# An antibody Fv against a DUF503 domain-containing protein

The starting design was an antibody Fv whose loops lay across a largely helical face of a DUF503 domain-containing protein from Bacillota. All structures and outcomes here were computed, and none was confirmed by experiment.

Target: MRVLIIKVYLRAQWVHSLKEKRMIIKSIISRLRNKFNVSVSEIDYQDIHKEMAIGIVAICGTAAIADSTMESIISFIEENTDATITNIECEKEVF

Starting design: VH: EVQLVQSGAEVKKPGSSVKVSCKASGGTFSNYAISWVRQAPGQGLEWMGAIDGDTGTTNYAQKFQGRVTITADESTSTAYMELSSLRSEDTAVYYCARQNLITFALRYWGQGTLVTVSS VL: NFMLTQPHSVSESPGKTVTISCTRSSGSIEDDLVQWYQQRPGSAPTTVIYEVNKRPSGVPDRFSGSIDSSSNSASLTISGLKTEDEADYYCQSSDMSKDIVIFGGGTKLTVL

Here is the predicted structure of the unmutated complex.
């Protein structure tokens, strides 16, 4: 059994206010939760207009499932928002 | 580049069915939905429903529930919309559009398919 | 489901600025992202604004989107109007809890 932990850092350069940023990140979080069997939350930059940080956690039965889940999540974000991924931190803990 | 190419115009009789195709190219089919939107002459845009390219899950506007069936073939990257029990008020241009799965934006549109329902 | 209400028509002179409103009937305009489409006669719609205020490649920066929470509305603003901007404009949002797309009724922009 693996615990997949992903931190995804994003920048939305066109955003002019915290309100606009919160609309974008709310949508990303809601859709990640609907598409994947994950826990997901905003983990940093709550007060920064153009930057977002999202924490994602999943339980995966195998290392192969953890790898494919991570790839699918990143691909989903990249193809479905113009917010740029600026950094990804990933951990896969064996239990 | 992203392209959506629809099947050609159709003339149909009341009570029949029409099936419009939409071939998508560019991108990964499983990473978006295909939405169907119609526009009657002189009228606004009317969302009919969508199909998720990954799961094949459909969702329909209540107005069309029971008359519309949306399907997809991932191997050909083609979506289909079938509208049954056609009436004269179903005369419209039918568009497919690539629906973003996070924003629900319809970023890319097909050229439209005119369906004329006349006796 | 909520509705999106747009003025039926707006007009303005070349070089001026126009704002097209899109008012959400229930729930907050902030709950779901707003997109804007341009449709010229005989053509398919094209996207001019998505993700609140992002412009696709090829859309000039005189097009902008905004959100006003106090009026529960979104707006498309077109500055430096040109005659080629004459078109129908649709706002679009969604109800993500039901996975549905919702269009405004459309606004005819006339450039006189």
């Amino acid at each position: 059994m693996r615990v997949l932990i992903i931190k995804v850092y994003l920048r939305a350069q066109w955003v002019h206010s915290l309100k606009e940023k919160r609309m974008i990140i709310k949508s990303i979080i809601s859709r990640l939760r609907n598409k994947f069997n994950v826990s997901v939350s905003e983990i940093d930059y709550q007060d920064i207009h153009k930057e977002m940080a999202i924490g994602i956690v999943a339980i995966c039965g195998t290392a192969a499932i953890a790898d494919s889940t991570m790839e699918s999540i990143i691909s989903f974000i990249e193809e479905n928002t113009d917010a740029t991924i600026t950094n990804i931190e990933c951990e896969k803990e064996v239990f | 580049e992203v392209q959506l190419v629809q099947s050609g115009a159709e003339v149909k009789k009341p009570g029949s069915s029409v099936k419009v195709s939409c071939k998508a190219s560019g991108g990964t089919f499983s990473n978006y939905a295909i939405s169907w939107v119609r526009q009657a002459p002189g009228q606004g845009l009317e969302w009919m429903g969508a199909i998720d390219g990954d799961t094949g899950t459909t969702n329909y506007a209540q107005k069309f529930q029971g008359r519309v069936t949306i399907t997809a073939d991932e191997s050909t990257s083609t979506a289909y919309m079938e509208l049954s029990s056609l009436r004269s008020e179903d005369t419209a241009v039918y568009y497919c559009a690539r629906q973003n799965l996070i924003t629900f934006a319809l970023r890319y549109w097909g050229q439209g398919t005119l369906v004329t329902v006349s006796s | 489901n909520f509705m999106l209400t747009q003025p039926h028509s707006v007009s303005e002179s070349p070089g001026k600025t126009v704002t097209i409103s899109c008012t959400r009937s229930s729930g907050s305009i902030e709950d779901d992202l707003v997109q804007w489409y341009q449709q010229r006669p005989g053509s398919a719609p094209t996207t001019v604004i998505y993700e609140v205020n992002k412009r696709p490649s090829g859309v000039p920066d005189r097009f902008s989107g905004s959100i006003d929470s106090s009026s529960n509305s979104a707006s498309l603003t077109i500055s430096g109007l040109k005659t080629e901007d004459e078109a129908d404009y649709y706002c679009q949002s969604s109800d993500m809890s039901k996975d549905i797309v919702i269009f405004g009724g459309g606004t005819k922009l006339t450039v006189l």

Binder residues are marked HC (heavy chain) or LC (light chain), and unmarked residues belong to the target. Numbering runs sequentially along each chain.

In CDR-H3, HC L101 and HC I102 rested against F76, and nearby HC N31 hydrogen-bonded to E79. CDR-L2 lay beside W14 and D82, while acidic binder side chains paired with K19, K26, R31 and K35. Each variant was built on the working design, the best so far, and its changes were kept only if the prediction improved.

## The charged rim

The first variant combined HC S30E, HC N31R, HC F104E and LC K54F. Originally, HC S30 grazed K35, HC N31 bonded to S75, E79 and N80, HC F104 leaned on R31, and LC K54 met W14 and D82. This mutant was expected to bind less tightly than the start. HC R31 and HC E104 formed salt bridges with E79 and R31 respectively, but LC E51 lost its packing against T81. Added charge pairs were apparently no guarantee of a better fit.

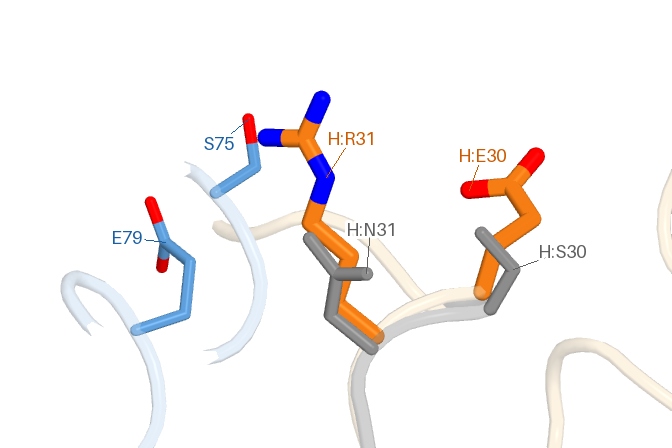
HC N31R and HC S30E near S75 and E79, with old side chains gray, new ones orange and target residues blue. Each close-up shows one of several predicted models, with close polar atoms joined by dashes; a bond that most other predictions lack is treated as absent in the text.

LC E30D shortened a glutamate that lay against K19 in a salt bridge. Compared with the working design, the prediction came out equivalent. The aspartate only brushed K19 and M23, suggesting that this bridge contributed little.

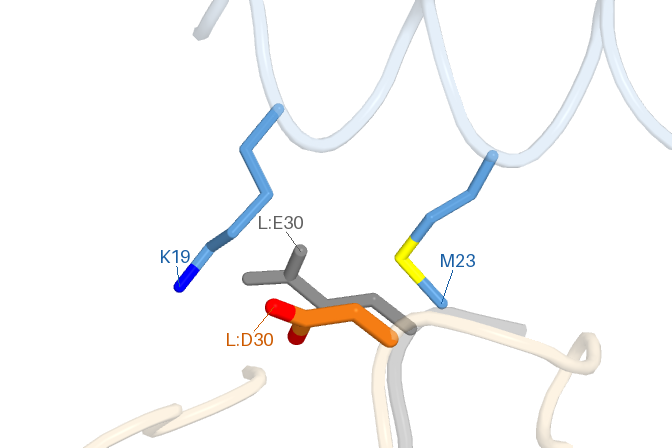
LC E30D beside K19 and M23.

## The helix carrying E20, M23 and I24

HC R107E, LC L33V, LC Y50D and LC V52E came together. HC R107 had skimmed D82 and LC Y50 had hydrogen-bonded to it, while LC L33 covered M23, I24 and S27, and LC V52 touched E20 and M23. The substitutions sharply reduced predicted affinity. The binder could not be placed reliably, so there were no contacts to read, but new acids facing E20 and D82 plausibly caused repulsion.

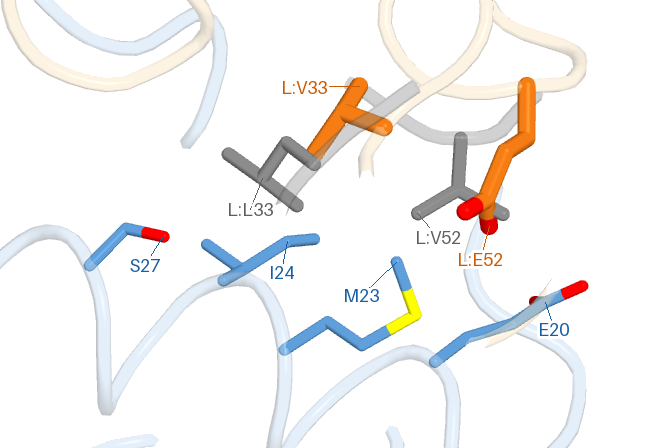
LC L33V and LC V52E with E20, M23, I24 and S27.

LC V52A trimmed the valine lying against E20 and M23. For predicted binding, this was strongly beneficial, and it entered the working design. Alanine sat against E20 and I24, LC E51 also reached I24, and LC K54 gained a salt bridge to D82. Removing a branch close to the backbone probably let CDR-L2 settle more snugly, so a smaller side chain improved its neighbors' contacts.

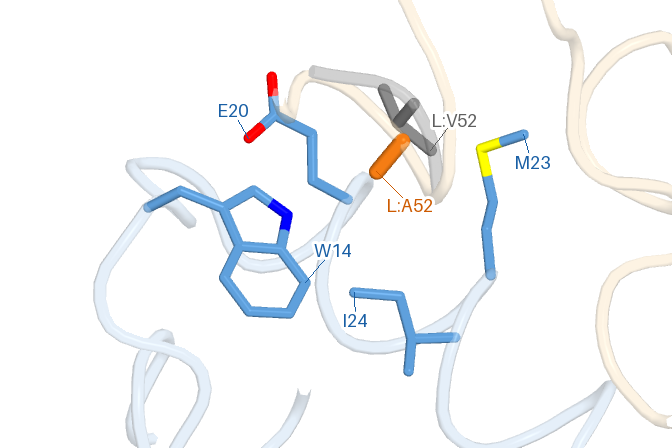
LC V52A among W14, E20, M23 and I24.

The next variant carried LC L33I, LC A52G, LC K54N and LC M96Y. LC L33 had touched M23 and I24, LC A52 met E20 and I24, LC K54 met W14 and D82, and LC M96 lay on R31. Relative to the working design, the set was predicted to be detrimental. Isoleucine kept the packing and asparagine hydrogen-bonded to D82, but glycine and tyrosine hardly reached the target. Lost packing at either of those sites may explain the decline.

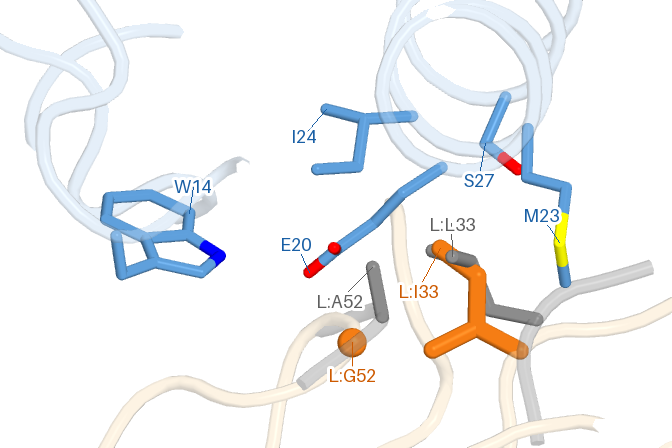
LC L33I and LC A52G with W14, E20, M23, I24 and S27.

HC N31K, LC E30W, LC L33H and LC A52R replaced, in order, a hydrogen bond to E79, the bridge to K19, packing on M23 and I24, and packing on E20 and I24. The mutant was expected to bind about as well as the working design. Lysine paired with E79, tryptophan covered K19 and E20, histidine bonded to S27, and arginine lay on M23, while LC E51 lost W14 and I24. Gains may have offset losses, and a long side chain at LC position 52 was tolerable in this company.

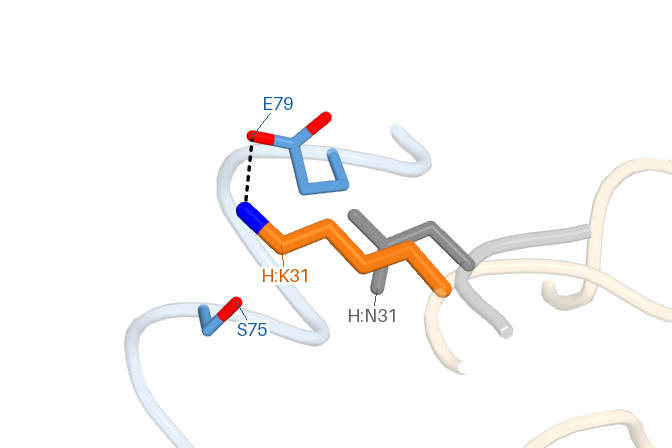
HC N31K near S75 and E79.

## R31 and the loop carrying D82

HC F104T removed the aromatic ring resting on R31. Set against the working design, it was computed to be equivalent. Threonine made no lasting contact, so the ring seemed dispensable.

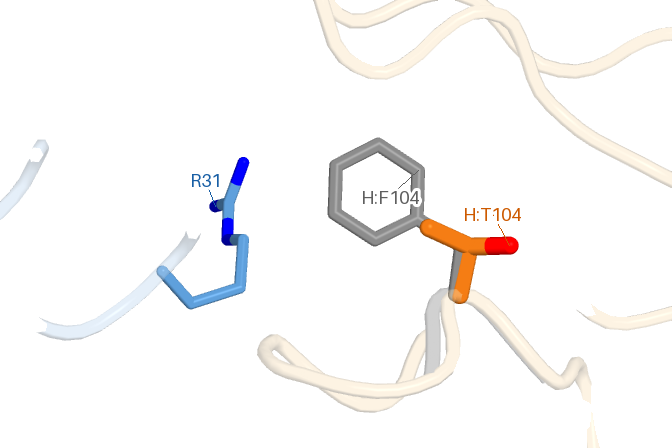
HC F104T beside R31.

LC I29V, LC D31E, LC Y50E and LC E51D followed. LC I29 had grazed M23, LC D31 paired with K26, and LC Y50 bonded to D82. LC E51 had packed against W14, I24 and T81, hydrogen-bonding to T81 and the D82 backbone. These substitutions greatly reduced modelled affinity. The CDR-L1 changes preserved their contacts, but LC E50 put a negative charge beside D82, and LC D51 held only W14. Both repulsion and shortened reach were plausible causes.

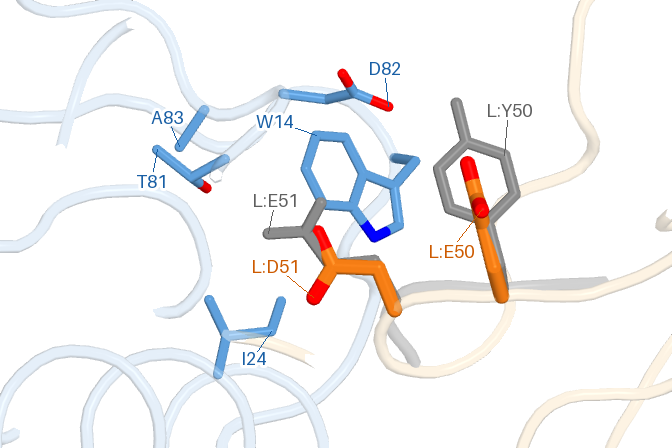
LC E51D and LC Y50E with W14, I24, T81, D82 and A83.

## The surface around K35, F76 and N80

HC N31R, HC D54Y, HC F104L and LC A52W altered the residues that had bonded to E79, paired with K35, leaned on R31, and fitted against E20 and I24. As far as predicted binding went, the combination was severely detrimental. Tyrosine reached F36 and S72 in place of K35, which found other acidic partners. Tryptophan lay on M23, and LC E51 lost its backbone bond to W14, suggesting that the rigid ring displaced CDR-L2, although no change was isolated.

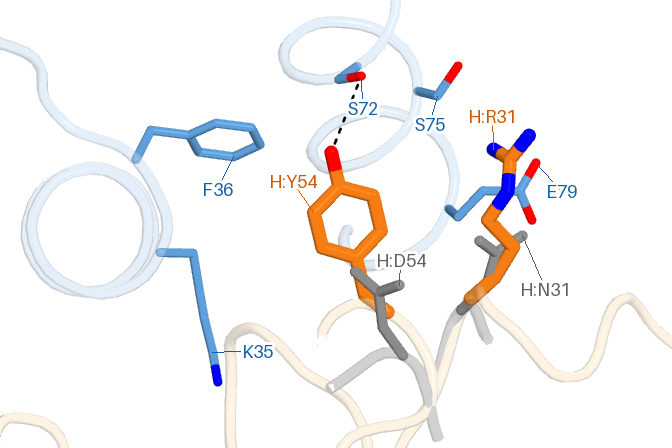
HC N31R and HC D54Y with K35, F36, S72, S75 and E79.

Another variant joined HC D54L, HC N100S, HC L101K and LC E30I. The old acids had paired with K35 and K19, HC N100 had bonded to N80, and HC L101 had packed against F76 and N80. The set was likely, by the prediction, to be very harmful to binding. No dependable pose emerged. Removing an acid and adding a lysine near the positive R31 and K35 may have been responsible.

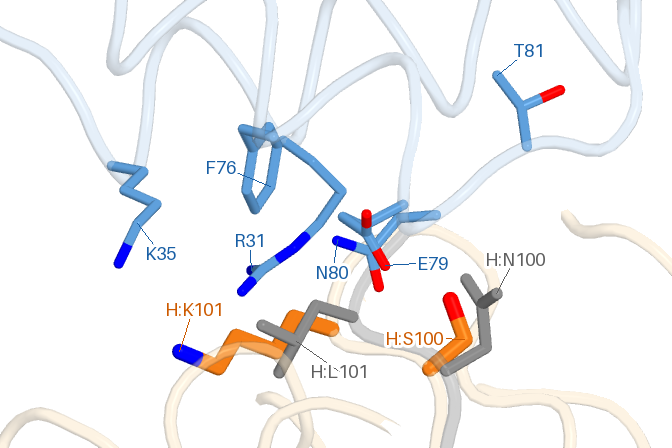
HC N100S and HC L101K, laid onto the earlier design's pose, with R31, K35, F76, E79, N80 and T81.

HC L101E changed that leucine alone, whose backbone also bonded to R31 and N80. The mutant was expected to bind less tightly than the working design. Glutamate kept the backbone bonds, still touched F76 and added a salt bridge to R31. The cost of partly burying a charge beside F76 probably outweighed the pairing, which would fit the lysine variant too.

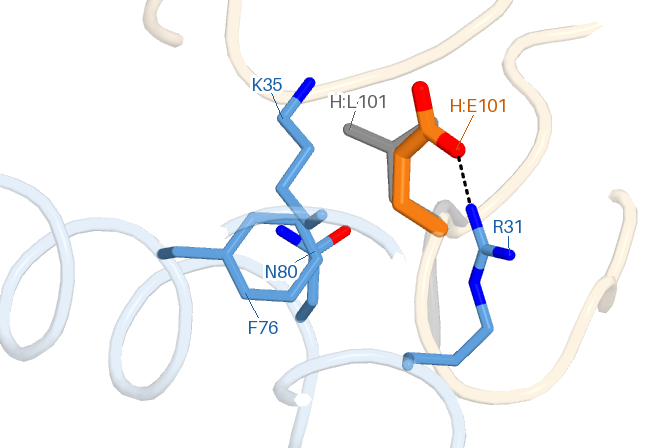
HC L101E among R31, K35, F76 and N80.

## The edges at W14 and K19

HC N100L, LC E30D, LC N53G and LC K54N were made together. HC N100 had bonded to the N80 backbone, LC E30 paired with K19, LC N53 skimmed W14 and E20, and LC K54 met W14 and paired with D82. Against the working design, predicted binding came out better, and all these changes were carried forward. LC N54 kept W14 and hydrogen-bonded to D82, while the other new residues made only glancing contact. Elsewhere, HC T28 gained hydrogen bonds to E79 and HC S30 to K35. The benefit may have come from a shift that engaged CDR-H1, with no single change clearly responsible.

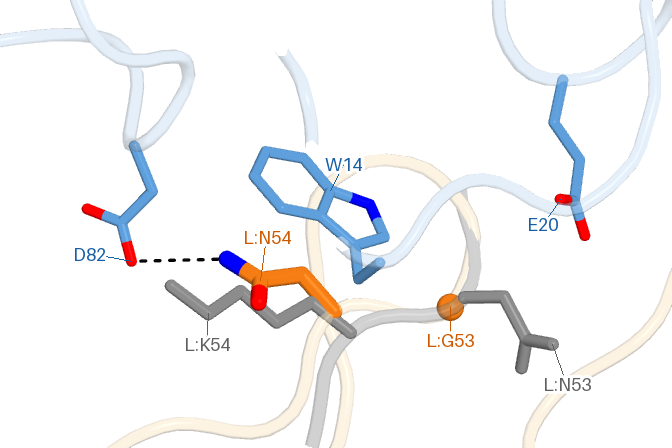
LC K54N and LC N53G with W14, E20 and D82.

LC D32N removed the charge from a residue that scarcely reached M23. The substitution was neutral for predicted affinity and was not kept. Asparagine remained just as peripheral, and a new bridge from LC D30 to K19 brought no evident benefit.

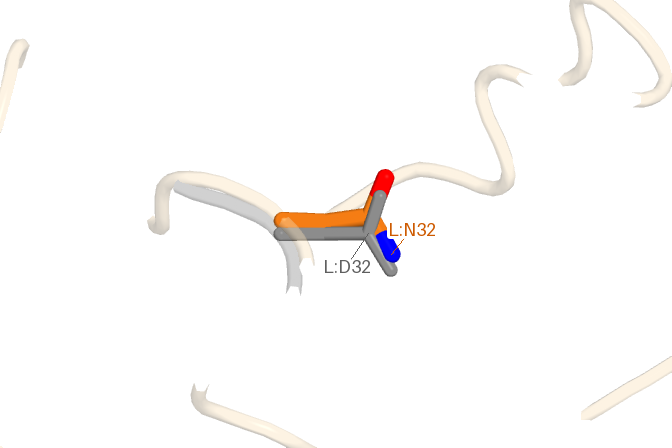
LC D32N, with no target residue near enough to be drawn.

## CDR-H3 and its light-chain neighbors

HC L100N and LC A52V restored starting residues, alongside HC F104R and LC M96D. HC L100 had grazed E79 and N80, LC A52 met W14, E20 and I24, and HC F104 and LC M96 both leaned on R31. For computed binding, the set was detrimental. Asparagine regained N80, but valine traded I24 for M23, arginine brought positive charge near R31, and aspartate made no stable contact. Valine's earlier showing made it a suspect, and repulsion may have contributed.

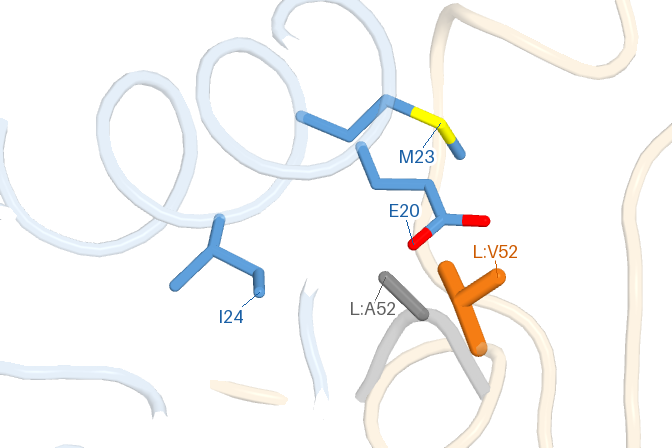
LC A52V beside E20, M23 and I24.

HC N31V, HC L100N, HC F104G and LC D30E came next. HC N31 had hydrogen-bonded to S75, HC F104 had rested on R31, and the other replaced residues touched the target only lightly. Relative to the working design, these changes were predicted to weaken binding. HC N100 bonded to N80 and LC E30 to K19, but valine lost the S75 bond and HC T28 let go of E79. The polar contacts of CDR-H1 perhaps mattered more than those restored.

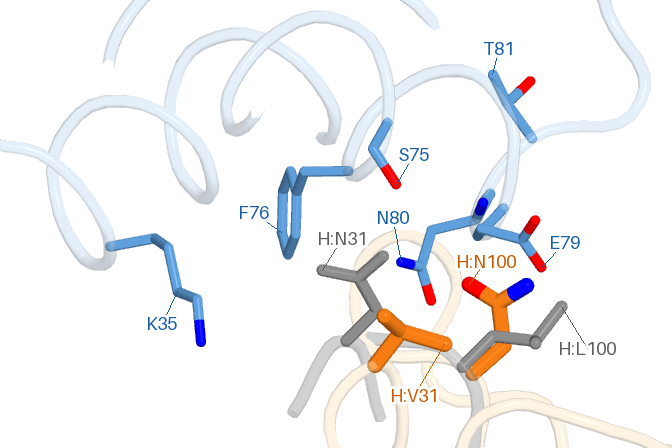
HC N31V and HC L100N with K35, S75, F76, E79, N80 and T81.

HC T103S, HC F104A, LC L33I and LC D99E changed residues that had, respectively, brushed N80, leaned on R31, touched M23 and paired with R31. The mutant was expected to bind more tightly and became the working design. Serine and alanine made no lasting contact, isoleucine reached both M23 and I24, and glutamate kept the bridge. HC Y32 gained a hydrogen bond to E79 and the HC I102 backbone one to S27, though LC Y50 and HC R98 lost their bonds to D82 and E79. Smaller CDR-H3 side chains may have eased the fit, but the credit could not be divided.

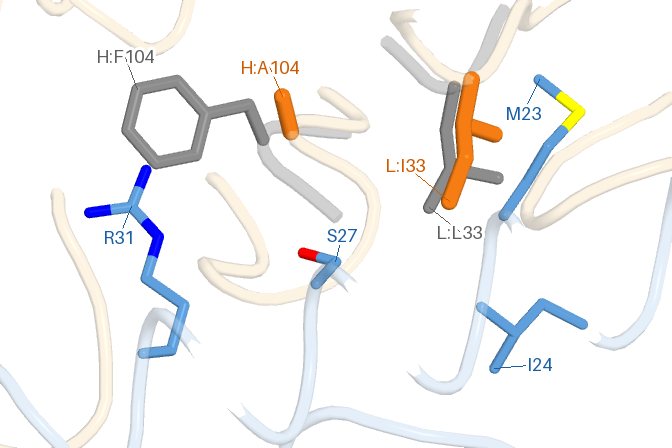
LC L33I and HC F104A with M23, I24, S27 and R31.

## The whole interface

That variant was the best overall, with predicted binding far better than the start's. It carried HC N100L, HC T103S, HC F104A, LC E30D, LC L33I, LC V52A, LC N53G, LC K54N and LC D99E.

Final design: VH: EVQLVQSGAEVKKPGSSVKVSCKASGGTFSNYAISWVRQAPGQGLEWMGAIDGDTGTTNYAQKFQGRVTITADESTSTAYMELSSLRSEDTAVYYCARQLLISAALRYWGQGTLVTVSS VL: NFMLTQPHSVSESPGKTVTISCTRSSGSIDDDIVQWYQQRPGSAPTTVIYEAGNRPSGVPDRFSGSIDSSSNSASLTISGLKTEDEADYYCQSSDMSKEIVIFGGGTKLTVL

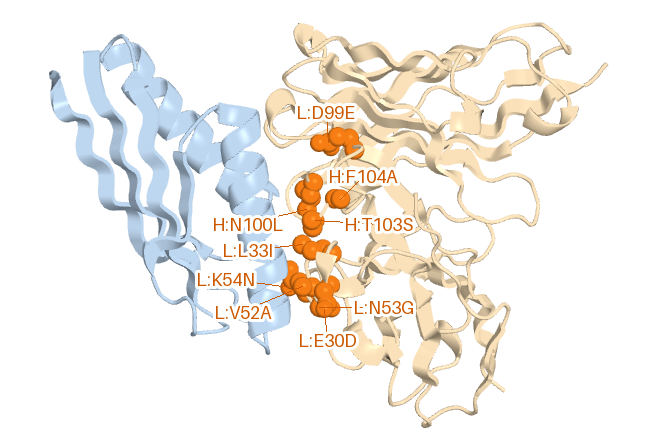
The final complex, with the target pale blue, the binder pale orange and side chains that differ from the start as orange spheres.

The predictions most clearly favored alanine over valine at LC 52, against E20 and I24, and nonpolar leucine over glutamate at HC 101, against F76. HC I102 packed centrally but was never varied. On the weaker evidence of grouped changes, they favored glutamate at LC 51 to reach T81, an aliphatic side chain at LC 33 over M23 and I24, and CDR-H1 hydrogen-bond partners for S75 and E79. The best design also kept acids at HC 54 and LC 99, facing K35 and R31.

The ring at HC 104 and the salt bridge to K19 appeared optional. The predictions disfavored charge at HC 101, combinations that placed new like charges beside D82 or R31, and most combinations that loosened CDR-L2. Extra salt bridges alone were a poor guide to what this surface preferred.